The target, a peptidase S26 domain-containing protein from Alphaproteobacteria: MAEGRAVERTDSKRLSLAQKLAAIAALSALAMGFSALARWSGTHALMINASDSLPNWAFLVESGSFPKRGDYVIFHPGHDRMTAKYFGNNPPPFAKIAVGLPGDVVTRRGADVLVNGQRIASLKPATKRGDPLEEGPLGIVPKGCIFAATPHMDGFDSRYAHIGFVCRDRLVGTGRAIL

The starting design, a 74-residue minibinder: MSEEEEFEEVVEEAVEEALKLAKKLKKEKGNAKIGVQIFIEPVPGGYDVIVSAGPVDVEFDYPPGETKKFFRKR

Structure prediction before any mutation:
Amino acid sequence: MAEGRAVERTDSKRLSLAQKLAAIAALSALAMGFSALARWSGTHALMINASDSLPNWAFLVESGSFPKRGDYVIFHPGHDRMTAKYFGNNPPPFAKIAVGLPGDVVTRRGADVLVNGQRIASLKPATKRGDPLEEGPLGIVPKGCIFAATPHMDGFDSRYAHIGFVCRDRLVGTGRAIL
Amino acid sequence: MSEEEEFEEVVEEAVEEALKLAKKLKKEKGNAKIGVQIFIEPVPGGYDVIVSAGPVDVEFDYPPGETKKFFRKR
């Protein structure tokens, strides 16, 4: 048990330790805030996501809510073979941005994906391992669905068919960034 | 046991489990940077918890990772 905290000092471990301390401090603050909201019959969840996908990495999630444009959206990435290969059979939910709402038009210009004429994402043809990445759906975003994405160049989201439009069956809810 | 104390214990357990996964991967992957993800959802009777850890900056903005899912009973 104590040996786990005696992690060796390296450049990467020095940065990791700072990240761990920041994560612990943020989780403590979130725990106090979340406990107050949990008295509301458990309609909220906590998500910590130490990734480069979004500038925020801690979210309070309102379960069952449908996003407005620009809201953080929390969703299950699904059971596609690409998703399972890269993230496992039971990955945590993803946090992205609701950049396309029902009725919006998704188009493509070369490798760029646009929503109502505005560029929101770039496509890669394949992963570094050589697995083909299939472009996501185009056209009108269906009722009950969204186009979820971030501006990250390596984002895995609605820009690819493996995620596609995020519809109510995979929607966890909307997120409010806490940190 | 207040609900605040129960939730704090779930958070601590989730962080501990995520760090265990990260430490395991650090030993296996050497100098790779390891990211963690935690999801805690209150449900009837307790909490559903998902933790994962994996190398960052490999392929996607969400790293491939080792995942542990468990239920913490109140």
């Amino acid at each position: 048990m104590a040996e786990g905290r005696a992690v060796e000092r390296t450049d990467s471990k020095r940065l990791s330790l700072a990240q761990k301390l920041a994560a612990i401090a943020a989780l403590s603050a979130l725990a106090m805030g979340f406990s107050a909201l949990a008295r509301w019959s458990g309609t909220h969840a906590l998500m910590i996501n130490a990734s480069d996908s979004l500038p925020n990495w801690a979210f309070l999630v309102e379960s069952g809510s449908f996003p407005k444009r620009g809201d953080y959206v929390i969703f299950h990435p699904g059971h596609d073979r690409m998703t399972a290969k890269y993230f496992g059979n039971n990955p945590p939910p993803f946090a992205k941005i609701a950049v396309g709402l029902p009725g919006d038009v998704v188009t493509r210009r070369g490798a760029d994906v646009l929503v109502n004429g505005q560029r929101i994402a770039s496509l890669k043809p394949a992963t570094k391992r050589g697995d083909p990445l299939e472009e996501g759906p185009l056209g009108i975003v269906p009722k009950g669905c969204i186009f979820a994405a971030t501006p990250h160049m390596d984002g895995f989201d609605s820009r690819y068919a493996h995620i596609g439009f995020v519809c109510r069956d995979r929607l966890v809810g909307t997120g409010r960034a806490i940190l | 046991m207040s609900e605040e104390e129960e939730f704090e214990e779930v958070v601590e357990e989730a962080v501990e489990e995520a760090l265990k996964l990260a430490k395991k991967l650090k030993k296996e992957k050497g100098n790779a940077k390891i990211g963690v993800q935690i999801f805690i959802e209150p449900v009837p009777g307790g909490y559903d918890v998902i933790v994962s850890a994996g190398p960052v900056d490999v392929e996607f903005d969400y790293p491939p990772g080792e995942t542990k899912k468990f239920f913490r009973k109140r």

The site has three parts. The target strand from His44 to Ala50 pairs with the binder's first strand, a largely hydrophobic target helix meets the binder's first helix, and a pocket lined by target Tyr86, Phe87, Lys96 and Phe156 receives a binder loop. All structures and binding effects here are computed, and none of these binders has been made or assayed.

## Design 1: K23E

Problem: What does reversing a charge in the binder's first helix with K23E do?

Solution: It is predicted to be tolerated, ranking about level with the start. Neither lysine nor glutamate keeps a steady hold on the target here. The starting sequence remains the working design, the one on which substitutions are tried.

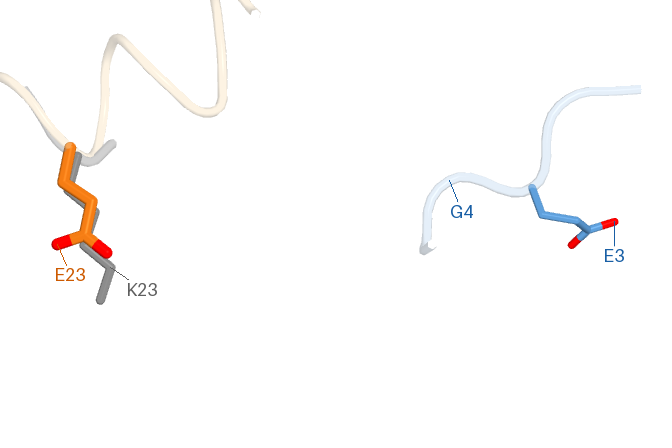
K23E, with the old side chain gray, the new one orange, and target Glu3 and Gly4 blue. In every panel, a dashed line is a polar contact in that particular model; only those that persist from model to model count as bonds in the text.

## Design 2: E16K

Problem: How does the opposite reversal, E16K, fare in the same helix?

Solution: It ranks about the same and is not kept. Neither residue makes lasting contact with the target, which probably explains the indifference.

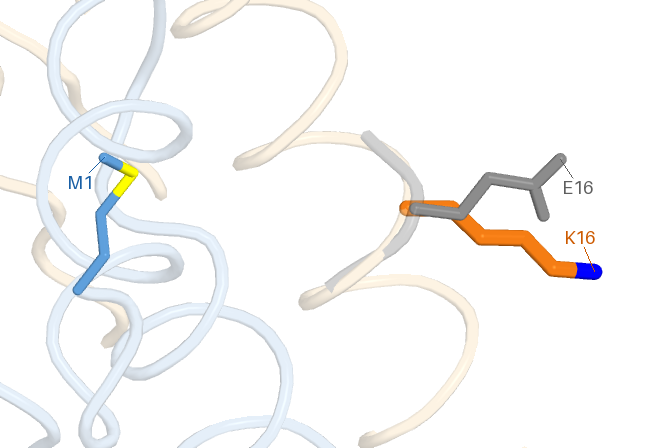
E16K, shown with target Met1.

## Design 3: Y62P

Problem: What happens when Y62P puts proline in the binder's loop?

Solution: The substitution is predicted to improve binding greatly. Tyrosine hydrogen-bonds to target Asn49 and the Ala95 backbone, and lies against Asn49, Ser53, Phe87, Phe94 and Lys96. Proline keeps only the two phenylalanines, but neighbouring binder Asp61 gains backbone hydrogen bonds with target Lys96 and Phe156. Proline's ring may hold the loop in a shape that suits the pocket. This becomes the working design.

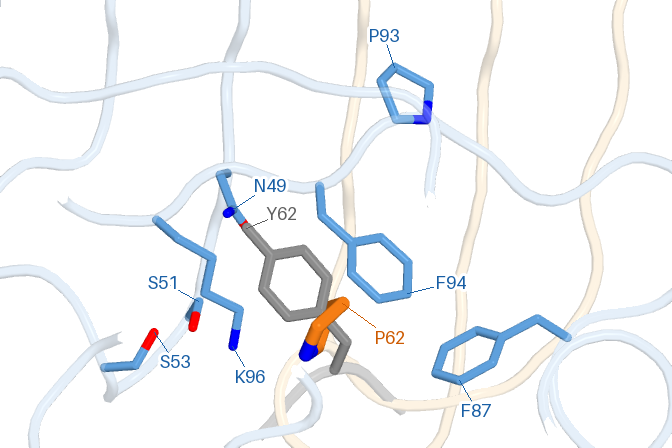
Y62P among target Asn49, Ser53, Phe87, Phe94 and Lys96.

## Design 4: A22K and E41Q

Problem: What comes of pairing A22K in the helix with E41Q in the first strand?

Solution: The pair is predicted to be advantageous. Binder Lys22 reaches target Leu17, plausibly with its long hydrocarbon stem, where alanine has no stable contact. Binder Gln41 stays against target Ala45 but lacks glutamate's hydrogen bond to Ser63, and binder Pro42 leaves target His44. Neither substitution can be credited alone, and both join the working design.

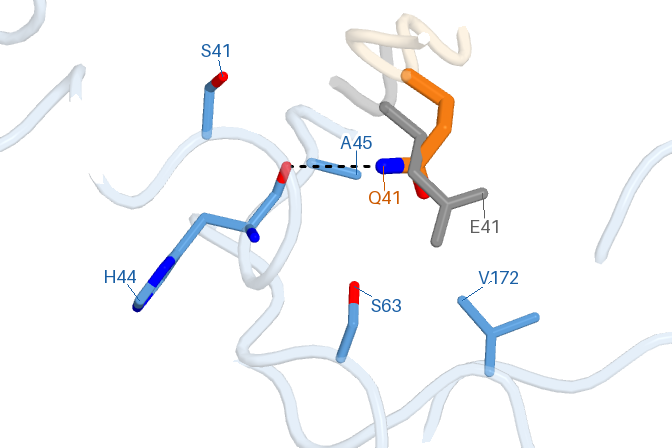
E41Q near target His44, Ala45 and Ser63.

## Design 5: V36A and I50T

Problem: How do the binder's strands take V36A and I50T?

Solution: This design ranks far worse. Binder Ala36 keeps the backbone bond to target Ala50 but loses valine's contacts with Leu17 and Leu21. In the second strand, binder Thr50 touches only target Pro92, whereas isoleucine also covers Pro93. Thinner hydrophobic packing at either position could be responsible.

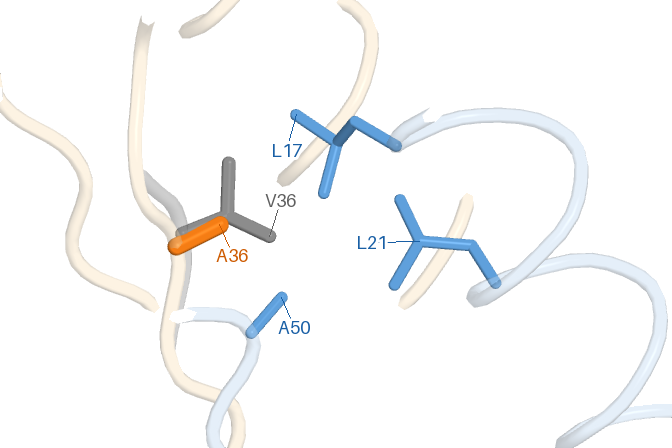
V36A with target Leu17, Leu21 and Ala50.

## Design 6: E59D

Problem: Does shortening a loop acid by one carbon, E59D, matter?

Solution: Yes, it is expected to reduce affinity sharply. Aspartate gains a salt bridge and a backbone hydrogen bond with target Lys124, yet gives up glutamate's contact with Tyr86. Binder Val58 also loses its backbone bond to target Lys128. Since the charge is unchanged, reach seems to matter here.

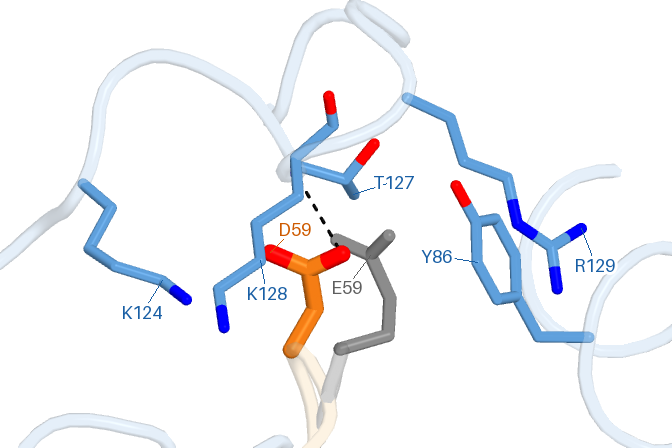
E59D with target Tyr86, Lys124, Thr127 and Lys128.

## Design 7: L19E and V36A

Problem: What if V36A comes with L19E in the helix?

Solution: The combination is predicted to be very damaging. Binder Leu19 rests on target Leu21, while glutamate only grazes Leu17. Binder Ala36 again loses both target leucines, though it now nestles against Ala50. A charge and a small side chain probably cover this greasy patch poorly, but their shares cannot be separated.

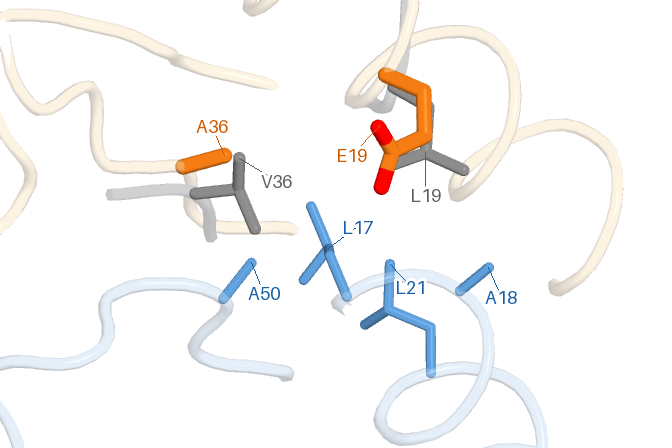
L19E and V36A with target Leu17, Leu21 and Ala50.

## Design 8: E4M and D57A

Problem: What follows from removing two acids, with E4M in the helix and D57A in the loop?

Solution: The design ranks worse. Methionine meets target Gly33 just as glutamate does. Alanine removes a negative charge near target Asp52, which might seem helpful, but binder Glu59 loses contact with target Thr127. These small changes do not clearly explain the result.

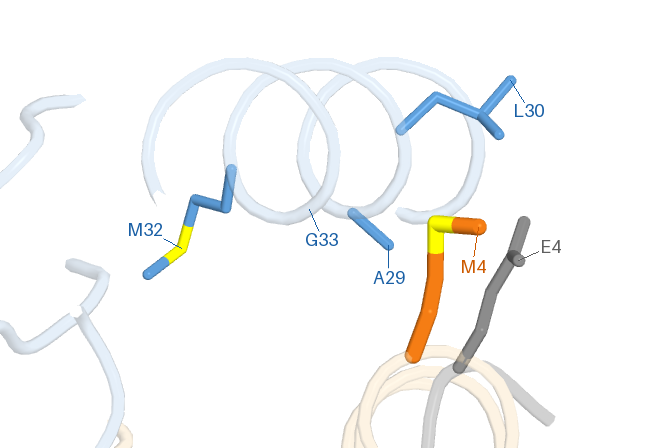
E4M beside target Ala29, Met32 and Gly33.

## Design 9: I34V and S52P

Problem: What is the effect of I34V in the first strand with S52P in the second?

Solution: Together they are predicted to impair binding severely. Binder residue 34 only skims the target either way, and binder Pro52 keeps serine's contact with target Pro92. However, the binder shifts, losing hydrogen bonds to target Pro93 and Lys128 while gaining one to Asn49. Proline lacks an amide hydrogen and may distort the strand, though it is not tried alone.

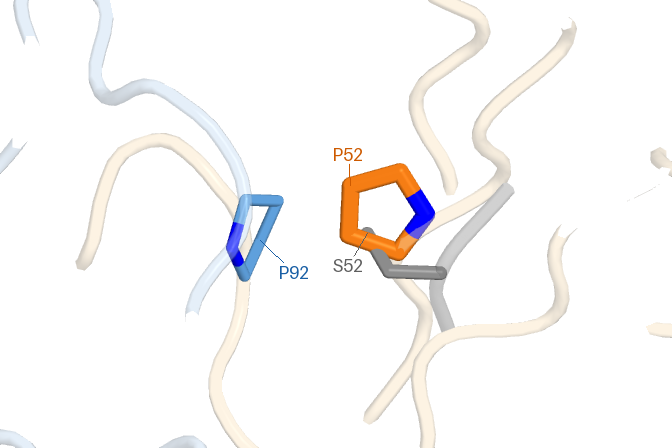
S52P beside target Pro92.

## Design 10: F39I and P62W

Problem: Where do F39I in the first strand and P62W in the loop leave the binder?

Solution: It ranks far below the working design. Beforehand, binder Phe39 contacts target Ala45, Met47, Pro93 and Val172, and binder Pro62 meets target Phe87 and Phe94. The new binder cannot be placed reliably, so no new contacts are available to explain the drop.

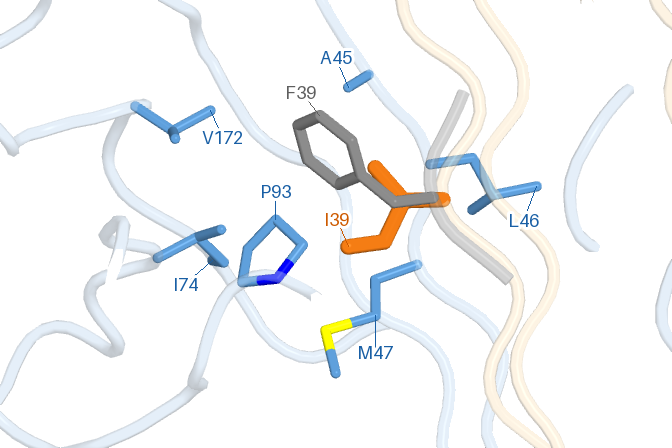
F39I with target Ala45, Met47, Pro93 and Val172.

## Design 11: E59S and D61S

Problem: How does the loop respond to two serines, E59S and D61S?

Solution: They are expected to reduce affinity greatly. Binder Ser59 merely brushes the target, losing glutamate's hold on target Tyr86, Thr127 and Lys128. Binder Ser61 hydrogen-bonds to target Ser51 but forfeits aspartate's salt bridge to Lys96 and bonds to Ser53, Asp154 and Phe156. Short, neutral side chains apparently cannot sustain this network.

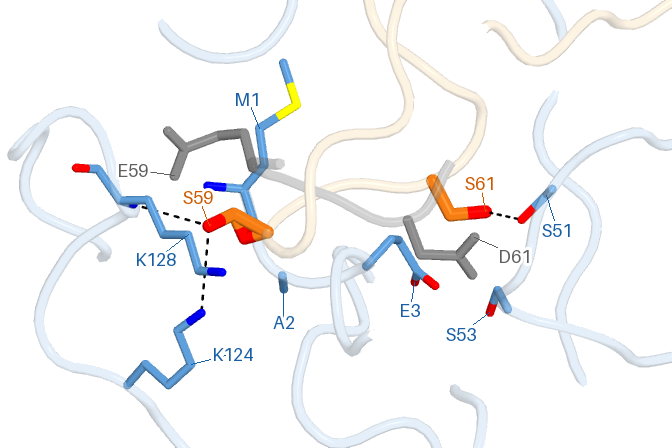
E59S and D61S with target Ser51, Ser53, Lys124 and Lys128.

## Design 12: P64E and G65V

Problem: What about P64E and G65V, farther along the loop?

Solution: This pair is predicted to be highly damaging. Binder Pro64 sits against target Tyr86 and Phe87, whereas glutamate makes only glancing contacts. Binder Val65 adds a backbone bond to target Tyr86 and contact with Phe87, both lacking with glycine, but binder Val58 loses its bond to target Lys128. The loop's shape may depend on proline, glycine or both.

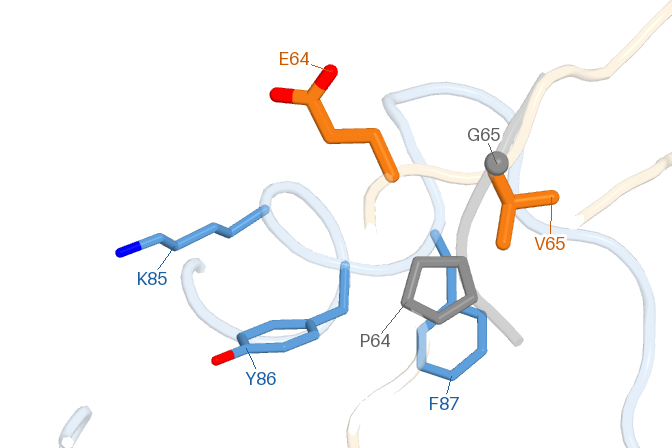
P64E and G65V near target Lys85, Tyr86 and Phe87, with the old binder overlaid on the new pose.

## Design 13: I40M and D57H

Problem: How do I40M in the first strand and D57H in the loop fare together?

Solution: They rank far worse. Methionine preserves the backbone bond to target Leu46. Histidine removes the like charge near target Asp52 but finds no steady partner, and the binder loop loses bonds to target Lys128 and Lys96, along with binder Glu59's contact with target Tyr86. A disturbed loop is a plausible cause, although neither substitution is isolated.

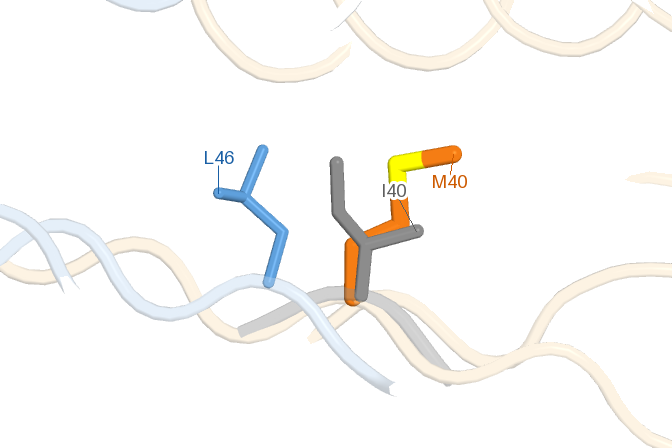
I40M beside target Leu46.

## Design 14: G35L

Problem: What does adding a side chain to the first strand with G35L do?

Solution: Predicted binding is about unchanged. Glycine scarcely reaches target Ala50, while leucine lies against Asn49, Ala50 and Ser51. Binder Pro62 meanwhile loses target Phe87, perhaps offsetting the gain. The working design keeps glycine.

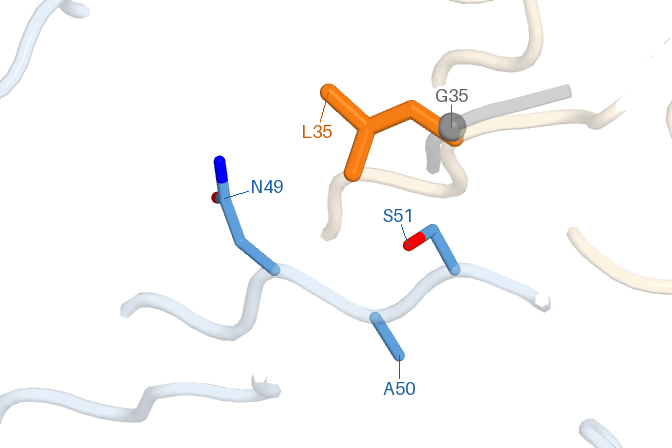
G35L with target Asn49, Ala50 and Ser51.

## Design 15: I38M and S52I

Problem: What results from I38M and S52I in the first and second strands?

Solution: The design ranks about level and is not adopted. The binder shifts, its residue 38 trading backbone pairing with target Ile48 for Trp57 and Phe59. Binder Ile52 touches target Pro92, as serine does. New contacts may compensate for old ones, so the tie says little about either substitution in the original arrangement.

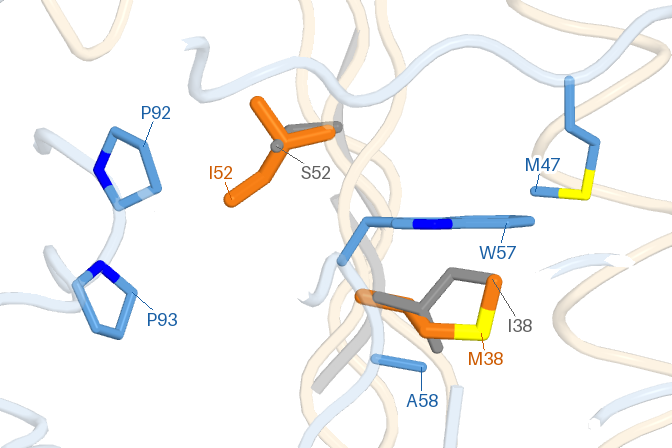
I38M and S52I with target Met47, Trp57, Ala58 and Pro92, the old binder overlaid on the new pose.

## Design 16: I40L

Problem: Does moving a side-chain branch with I40L change anything?

Solution: It is predicted to be tolerated, without clear gain, and is not kept. The backbone bond to target Leu46 persists, although binder Phe7 loses contact with that residue. Isoleucine, methionine and leucine all make this bond, suggesting that the position works mainly through its backbone.

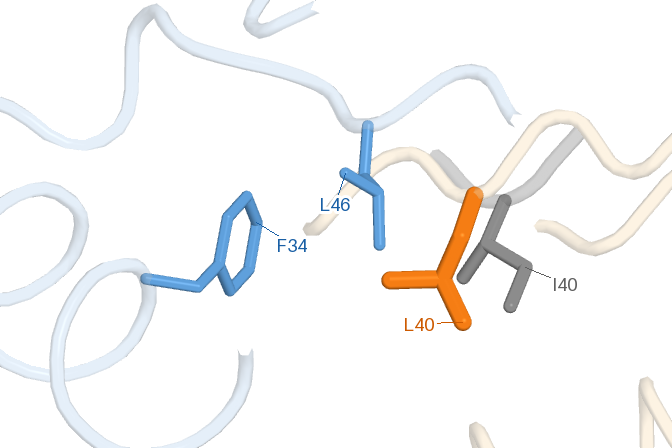
I40L with target Phe34 and Leu46.

## What the target wants

The best design overall is Design 4, carrying A22K, E41Q and Y62P. It ranks far better than the start, and its interface is predicted with confidence.

Its sequence: MSEEEEFEEVVEEAVEEALKLKKKLKKEKGNAKIGVQIFIQPVPGGYDVIVSAGPVDVEFDPPPGETKKFFRKR

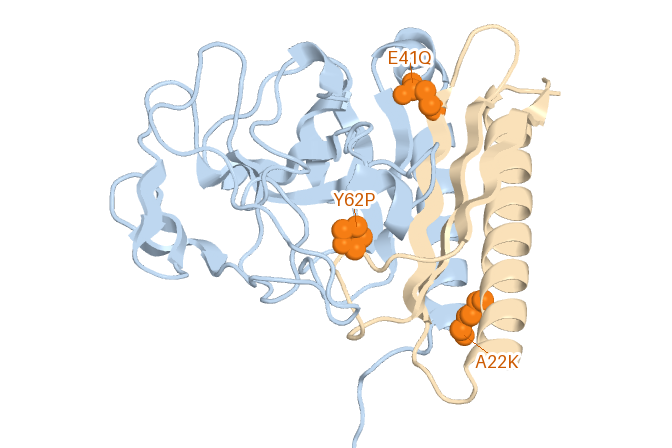
The final complex, with the target pale blue, the binder pale orange and the substituted side chains as orange spheres.

The predictions favor a binder strand whose residues 36, 38 and 40 pair with the backbone of target Ala50, Ile48 and Leu46. Around it they favor hydrophobic side chains: binder Leu19 and Val36 against the target helix, and binder Phe39 and Ile50 by target Pro93. That evidence comes from paired substitutions, as does the support for binder Lys22 and Gln41.

In the binder's loop, the clearest predicted preferences are proline over tyrosine at 62 and glutamate over aspartate at 59. The best model also sets binder Phe60 and Pro64 against the target's aromatic rings and pairs binder Asp61 with target Lys96.

The predictions disfavor designs that shrink or charge the hydrophobic contacts, put proline in the second strand or replace the loop's acids, even binder Asp57 despite the like charge nearby. Every design that loses the bond from binder Val58 to target Lys128 ranks far worse, so keeping the loop seated appears to matter more than adding contacts.